Researcher: How does a small protein grip a surface that mixes greasy helices with a strand whose backbone needs hydrogen-bond partners? That is the problem at this site on bacterial 3-oxoacyl-ACP reductase.

The target sequence is MPELVATVKSNVGEIDVLVNNAGINMKKDALDVSVEEYENIIKTNQTAVFALTQVAGRSMVTRGSGSVIMISSMGSQYGIPKVVAYTASKSAIEGMTRALAVEWSRAGVRVNCIAPGFIRTAMSSTALDSDPERKIRVLSRTPIGRLGEPSDIAEAALFLASSRAKYITGVVLPVDGGNSIGF

The starting minibinder is MSFIEEILEALPNAVIMRVSENAWMVKTPEGLNALLFRLKDGKDPLLSEADFKKYIKQFQELR

Co-folded model of the target and the binder:
């Protein structure tokens, strides 16, 4: 069982990799989104991610090594209706990736982003199995012709975190079976 | 100030859970989810590859 509580006196040690996956969403017509609802999405998906990244980044920059992996979305790659705040927040994550990579590279800290496509999870499988027409639409836009697996994201994250990616920083890597560049 | 204390100063509502010897999860009630890893010897993730992939896969299940 994972340890459920860490105390302020816990010995955390040095952190080499941060993976950010903040991602609350709200599906709502843009004209009906209140400013408060919009700001709630931004606060979690964008502002809180920056705050945590700053803490980790300060440590990494001081030590002269580290890797930050952001997780964005297909919503940053193309327009998706009814998710304007989510899209804005994930697009900001991609911009933040580039900015931090520029600032932290001389300190040996790399910052990259993965933009996942449609990944088979318990939730998405349930949704797609109950809506075969939606499943067809998703797959028709995915040139590889199948959903990705969580392991596809894990392998990309492992690569970006490793020394094999030592010359890669500031990029947004779609891991999407071609979804973002297909019709 | 310790790394955990800096996180809590920046994110007062965060819950930090140690999920393995070299991995922690940071969560907030508002929906932040992040993973922190310490790589063995700060080098090749090969020695901790299974744990790294395990927690990233579990992380994707939350999407």

Modeller: The binder pairs its third strand with the target's backbone around Asp16 to Asn21 and lays a helix on either side. All structures here, and all verdicts on whether an edit helps, harms or preserves binding, are computed rather than measured.

Researcher: What does R38L do, in the loop after that strand?

Modeller: It is predicted to bind far worse than the starting design. Binder Arg38 hydrogen-bonds to the backbone of target Val12 and rests against Glu14. Leucine's side chain cannot form that bond, and the variant has no reliable placement on the target, so the cause remains uncertain.

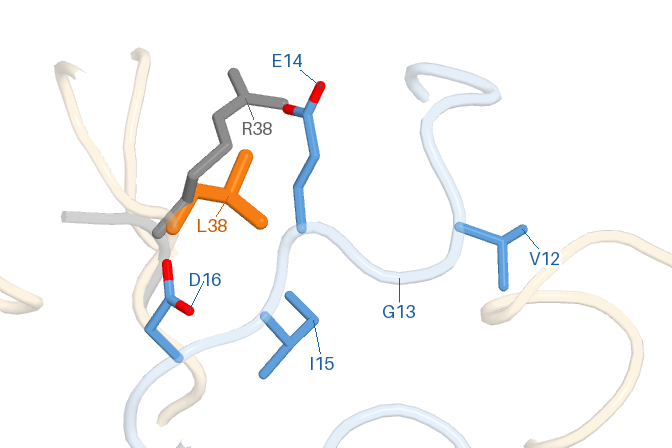
R38L near target Val12 and Glu14, with the old side chain gray, the new one orange and target residues blue. Dashes in these pictures mark polar contacts in a single prediction; the discussion ignores those that don't recur across predictions.

Researcher: And E49F with F52R, in the second helix?

Modeller: The pair underperforms in silico. Originally, binder Glu49 touches target Leu158, and Phe52 covers Ala157, Leu158 and Ala161. Now the binder sits differently, with Phe49 making no lasting contact and Arg52 grazing target Glu3. A charge probably suits that nonpolar patch poorly, though the two edits cannot be separated.

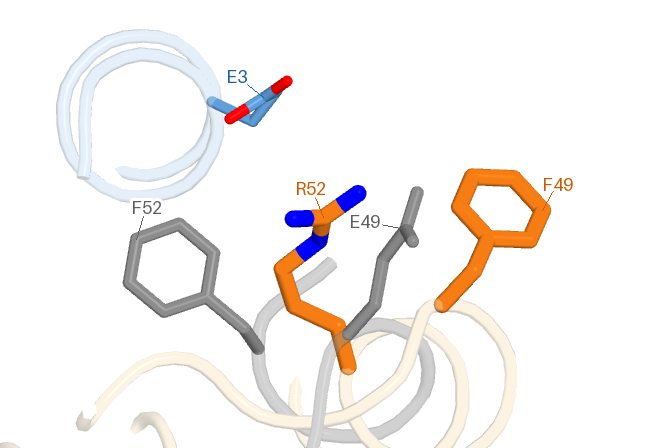
E49F and F52R with target Glu3, the old binder overlaid on the new pose.

Researcher: How about L32F, in the third strand?

Modeller: This variant is predicted to bind better and becomes the incumbent, the design that further edits build on. Leucine touches target Ala48 and Val49; phenylalanine keeps both and reaches Ala22 and Leu52. The ring seems to fill this hydrophobic space more completely, although binder Leu11 gives up its contact with Leu52.

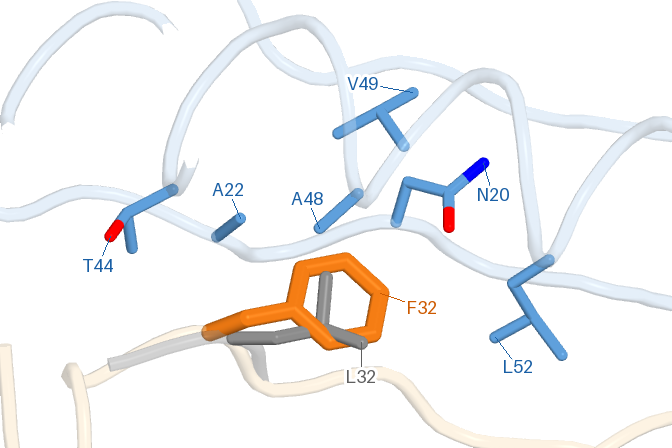
L32F among target Ala22, Ala48, Val49 and Leu52.

Researcher: What about Q60M in the second helix, with R63Q at the tail?

Modeller: Together they outperform the incumbent in silico, and both are kept. Methionine retains glutamine's packing on target Pro150 and Ile153 but loses its hydrogen bond to Asn21. Binder Arg63 lies against Asn21 and near the target's positive Lys90, whereas neutral Gln63 only brushes Asn21, Gly23 and Met123. Less repulsion or greasier packing could be responsible, even as binder Lys43 moves near the target's own Arg63.

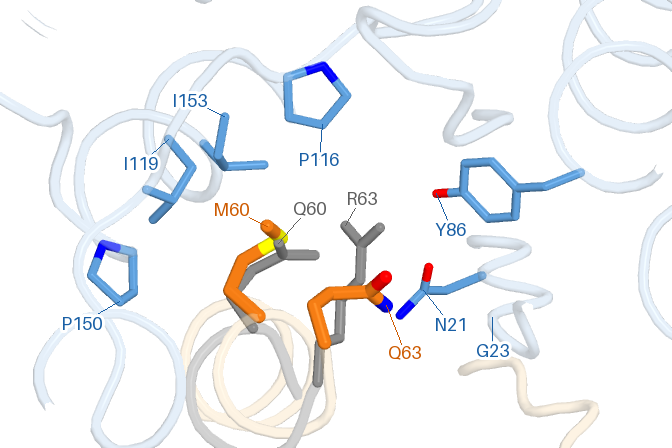
Q60M and R63Q near target Asn21, Gly23, Pro150 and Ile153.

Researcher: And D44E, in the loop before the second helix, with K57E in the helix itself?

Modeller: Predicted binding is better, so both join the incumbent. Binder Asp44 touches target Ser162 and hydrogen-bonds to Ser163, while Glu44 holds no steady contact. Position 57 packs on target Pro150 and Ser151 with either charge. These contacts don't explain the gain, though binder Lys43 no longer sits near target Arg63, which may ease repulsion.

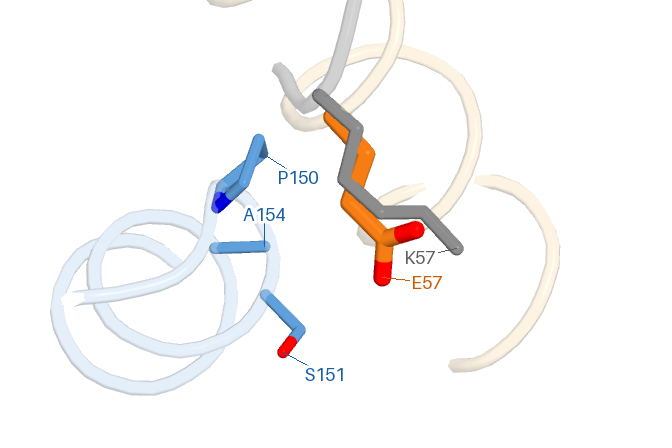
K57E beside target Pro150, Ser151 and Ala154.

Researcher: What happens with I4E in the first helix and L39N after the third strand?

Modeller: In silico, this variant underperforms. Binder Ile4 packs on target Val12; glutamate keeps that contact and adds hydrogen bonds to Ser10 and the backbone of Asn11 and Val12. Asn39 preserves leucine's backbone bond to target Asp16 but loses Val17. The new bonds may not repay the cost of pulling polar groups out of water.

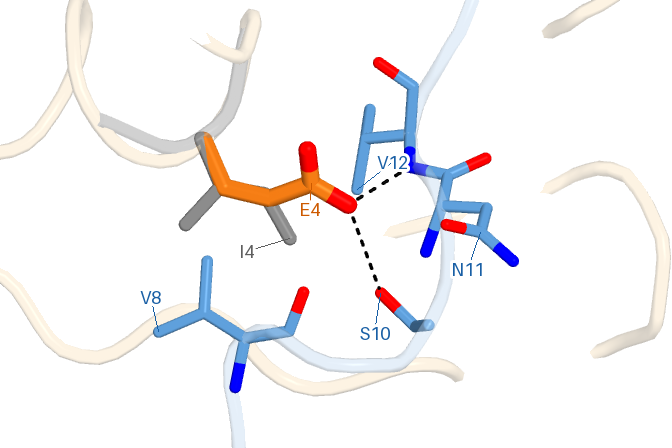
I4E beside target Ser10, Asn11 and Val12.

Researcher: And N33D, within the pairing strand?

Modeller: It is predicted to bind about as well, and the incumbent stays. Both residues pair backbone to backbone with target Asn21. Aspartate adds another hydrogen bond there, to no evident benefit.

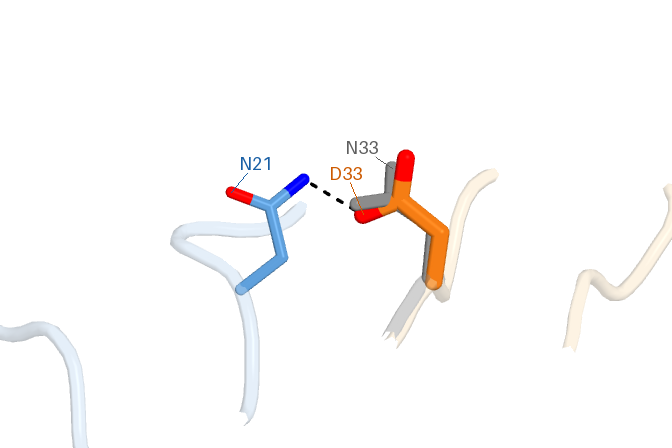
N33D next to target Asn21.

Researcher: Back in the loop, what does R38Q do?

Modeller: Binding is predicted to be worse. In the incumbent, Arg38 only skims target Glu14 and Asp16, and glutamine settles against Gly13 instead. Such light contacts explain little, but leucine and glutamine both remove a positive charge near two acids, so longer-range attraction may matter.

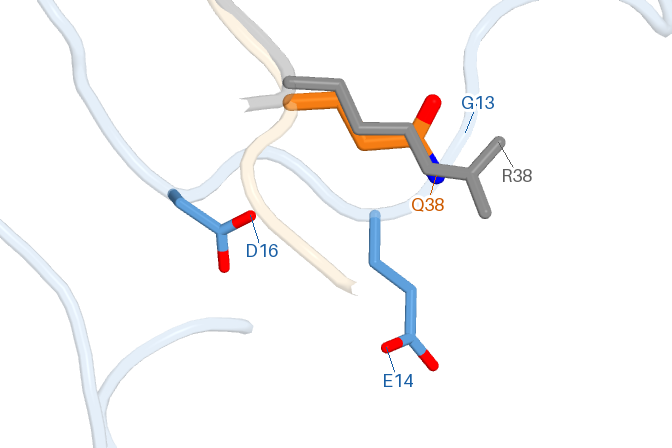
R38Q near target Gly13, Glu14 and Asp16.

Researcher: How does I56Y fare in the second helix?

Modeller: It underperforms by a wide margin in silico. Binder Ile56 fits against target Val19 and Ala154, where strand meets helix. Tyrosine loses both and lies on Ile153, suggesting that its long, polar-tipped ring cannot fit the same space.

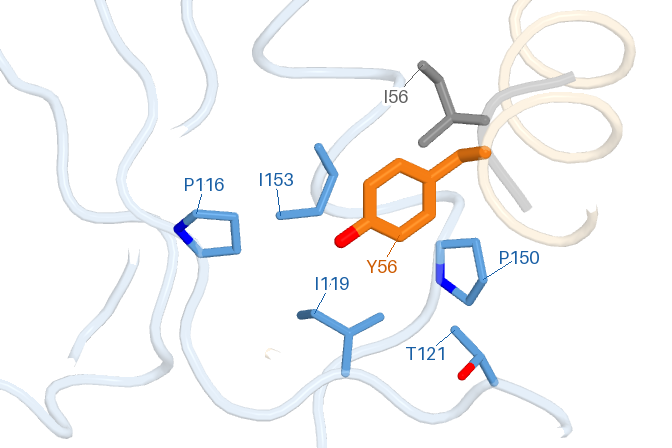
I56Y near target Pro150 and Ile153, the old binder overlaid on the new pose.

Researcher: What if I4E comes with K27S, in the second strand?

Modeller: Predicted binding is essentially unchanged, so neither is adopted. Binder Glu4 stays on target Val12, as isoleucine does, and bonds to the backbone of Asn11 and Val12. Neither lysine nor serine at 27 steadily touches the target. Glutamate at 4 therefore seems tolerable in some combinations.

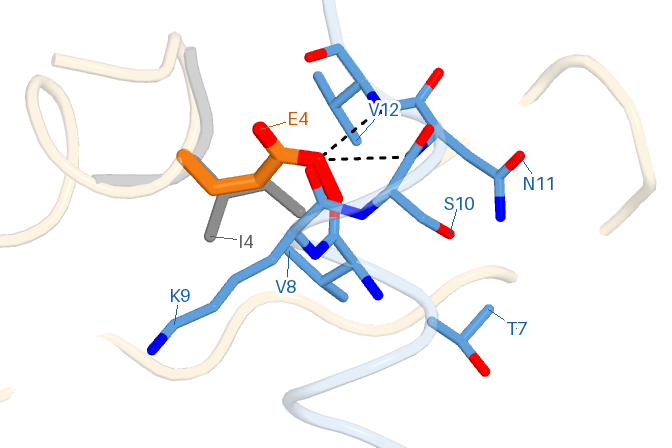
I4E alongside target Asn11 and Val12.

Researcher: And F32A, in the third strand?

Modeller: Alanine is predicted to bind worse. Binder Phe32 covers target Ala48, Val49 and Leu52, while the methyl group merely grazes Ala22, Thr44 and Ala48. Binder Leu11 regains Leu52, apparently without making up the loss. Along with the leucine comparison, this suggests that the spot rewards hydrophobic bulk.

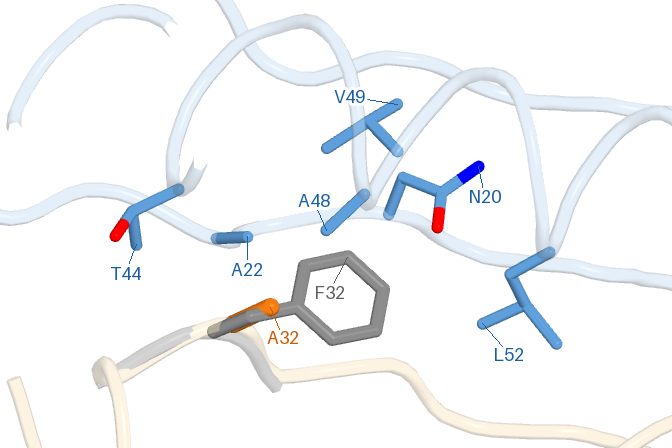
F32A among target Ala22, Thr44, Ala48, Val49 and Leu52.

Researcher: What about L39N with E6Q, in the first helix?

Modeller: They match the incumbent in silico and are not kept. Binder Glu6 hardly reaches target Val55 and Arg58, whereas glutamine packs on Val55. Asn39 again loses target Val17 while holding its backbone bond to Asp16. Since I4E and L39N are each tolerated with another partner, neither can take sole blame for their joint result.

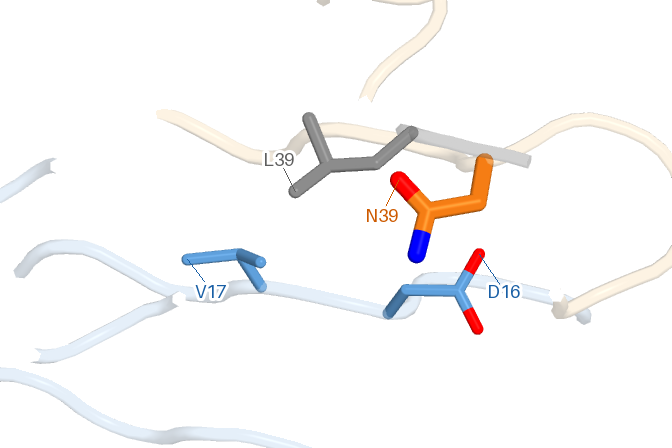
L39N beside target Asp16 and Val17.

Researcher: And N33S in the pairing strand, with K54R in the second helix?

Modeller: No real change in binding is predicted, and the incumbent stands. Binder Ser33 keeps the backbone pairing with target Asn21 and adds a hydrogen bond, as aspartate does. Position 54 has no lasting target contact either way. At 33, the backbone seems to matter more than the choice of small polar side chain.

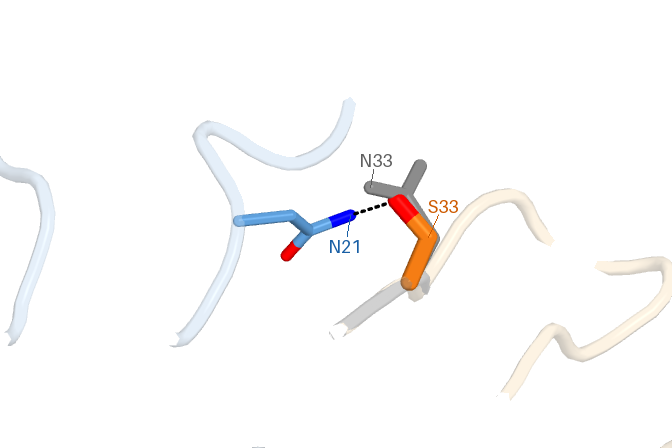
N33S next to target Asn21.

Researcher: How does I4E do with S20G, in the first strand?

Modeller: This pair comes out level in silico and is left aside. Binder Glu4 trades isoleucine's contact with target Val12 for packing on Lys9 and a bond to the Asn11 backbone. Neither residue at 20 engages the target steadily. Glutamate's shifting partners suggest an accommodating edge of the site.

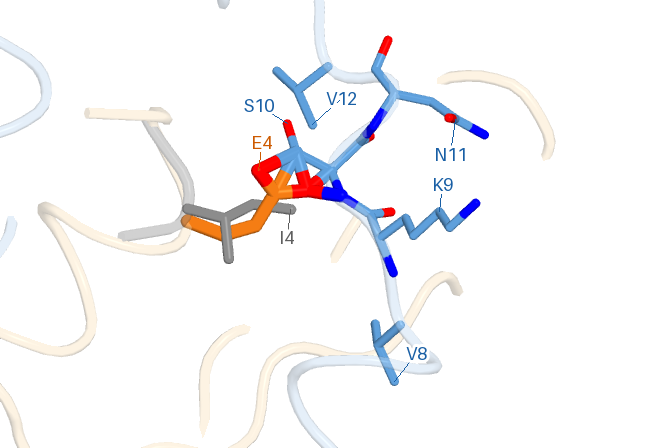
I4E near target Lys9, Asn11 and Val12.

Researcher: And L36W, in the third strand?

Modeller: It is predicted to bind much worse. Tryptophan touches target Ile15 and Leu18, just as leucine does, but other binder residues let go: Leu11 loses target Ala51, Trp24 loses Ile15, and Val26 loses Leu52. The large ring probably wedges the surrounding interface apart.

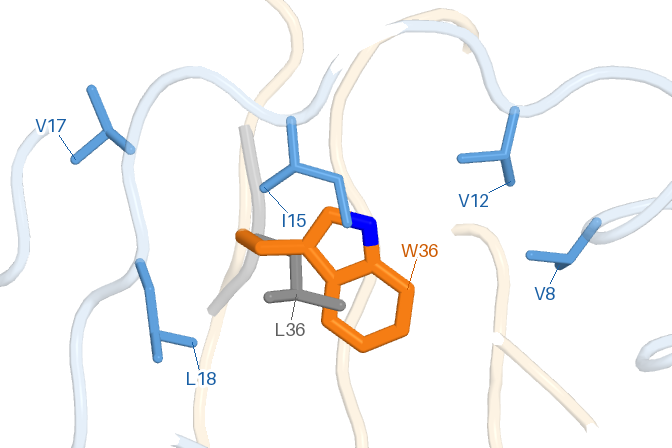
L36W against target Ile15 and Leu18.

Researcher: Which design is best overall?

Modeller: The one carrying L32F, D44E, K57E, Q60M and R63Q. It is predicted to bind far better than the start, with a confidently modelled interface.

Its sequence is MSFIEEILEALPNAVIMRVSENAWMVKTPEGFNALLFRLKDGKEPLLSEADFKKYIEQFMELQ

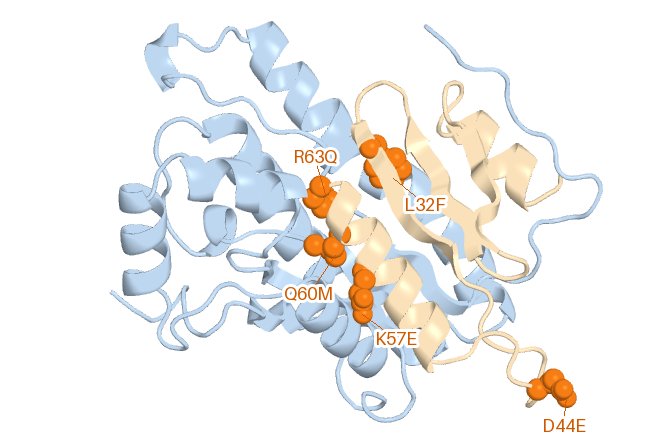
The final complex, with the target pale blue, the binder pale orange and side chains that differ from the start as orange spheres.

Researcher: So what does this target want from a binder?

Modeller: The predictions favor a strand that pairs with target Asp16, Val17, Val19 and Asn21 through the backbone of binder residues 33, 35 and 37, flanked by well-fitted hydrophobic side chains. On one side, binder Phe3, Ile7, Leu11, Trp24 and Val26 cover target Val12, Ile15 and the helix from Ala48 to Ala56. On the other, binder Phe52 covers target Ala157 and Leu158, and Lys53 forms a salt bridge with Glu155.

Size preferences are local: an aromatic ring at binder position 32, but compact leucine at 36 and isoleucine at 56. Arginine is favored at 38, while 33 accepts several small polar residues. Glu44, Glu57, Met60 and Gln63 have support only as pairs. The predictions argue against large rings at 36 or 56, shrinking 32, removing the charge at 38 and, less certainly, adding one at 52. Extra hydrogen bonds at 4 or 33 bring no predicted gain.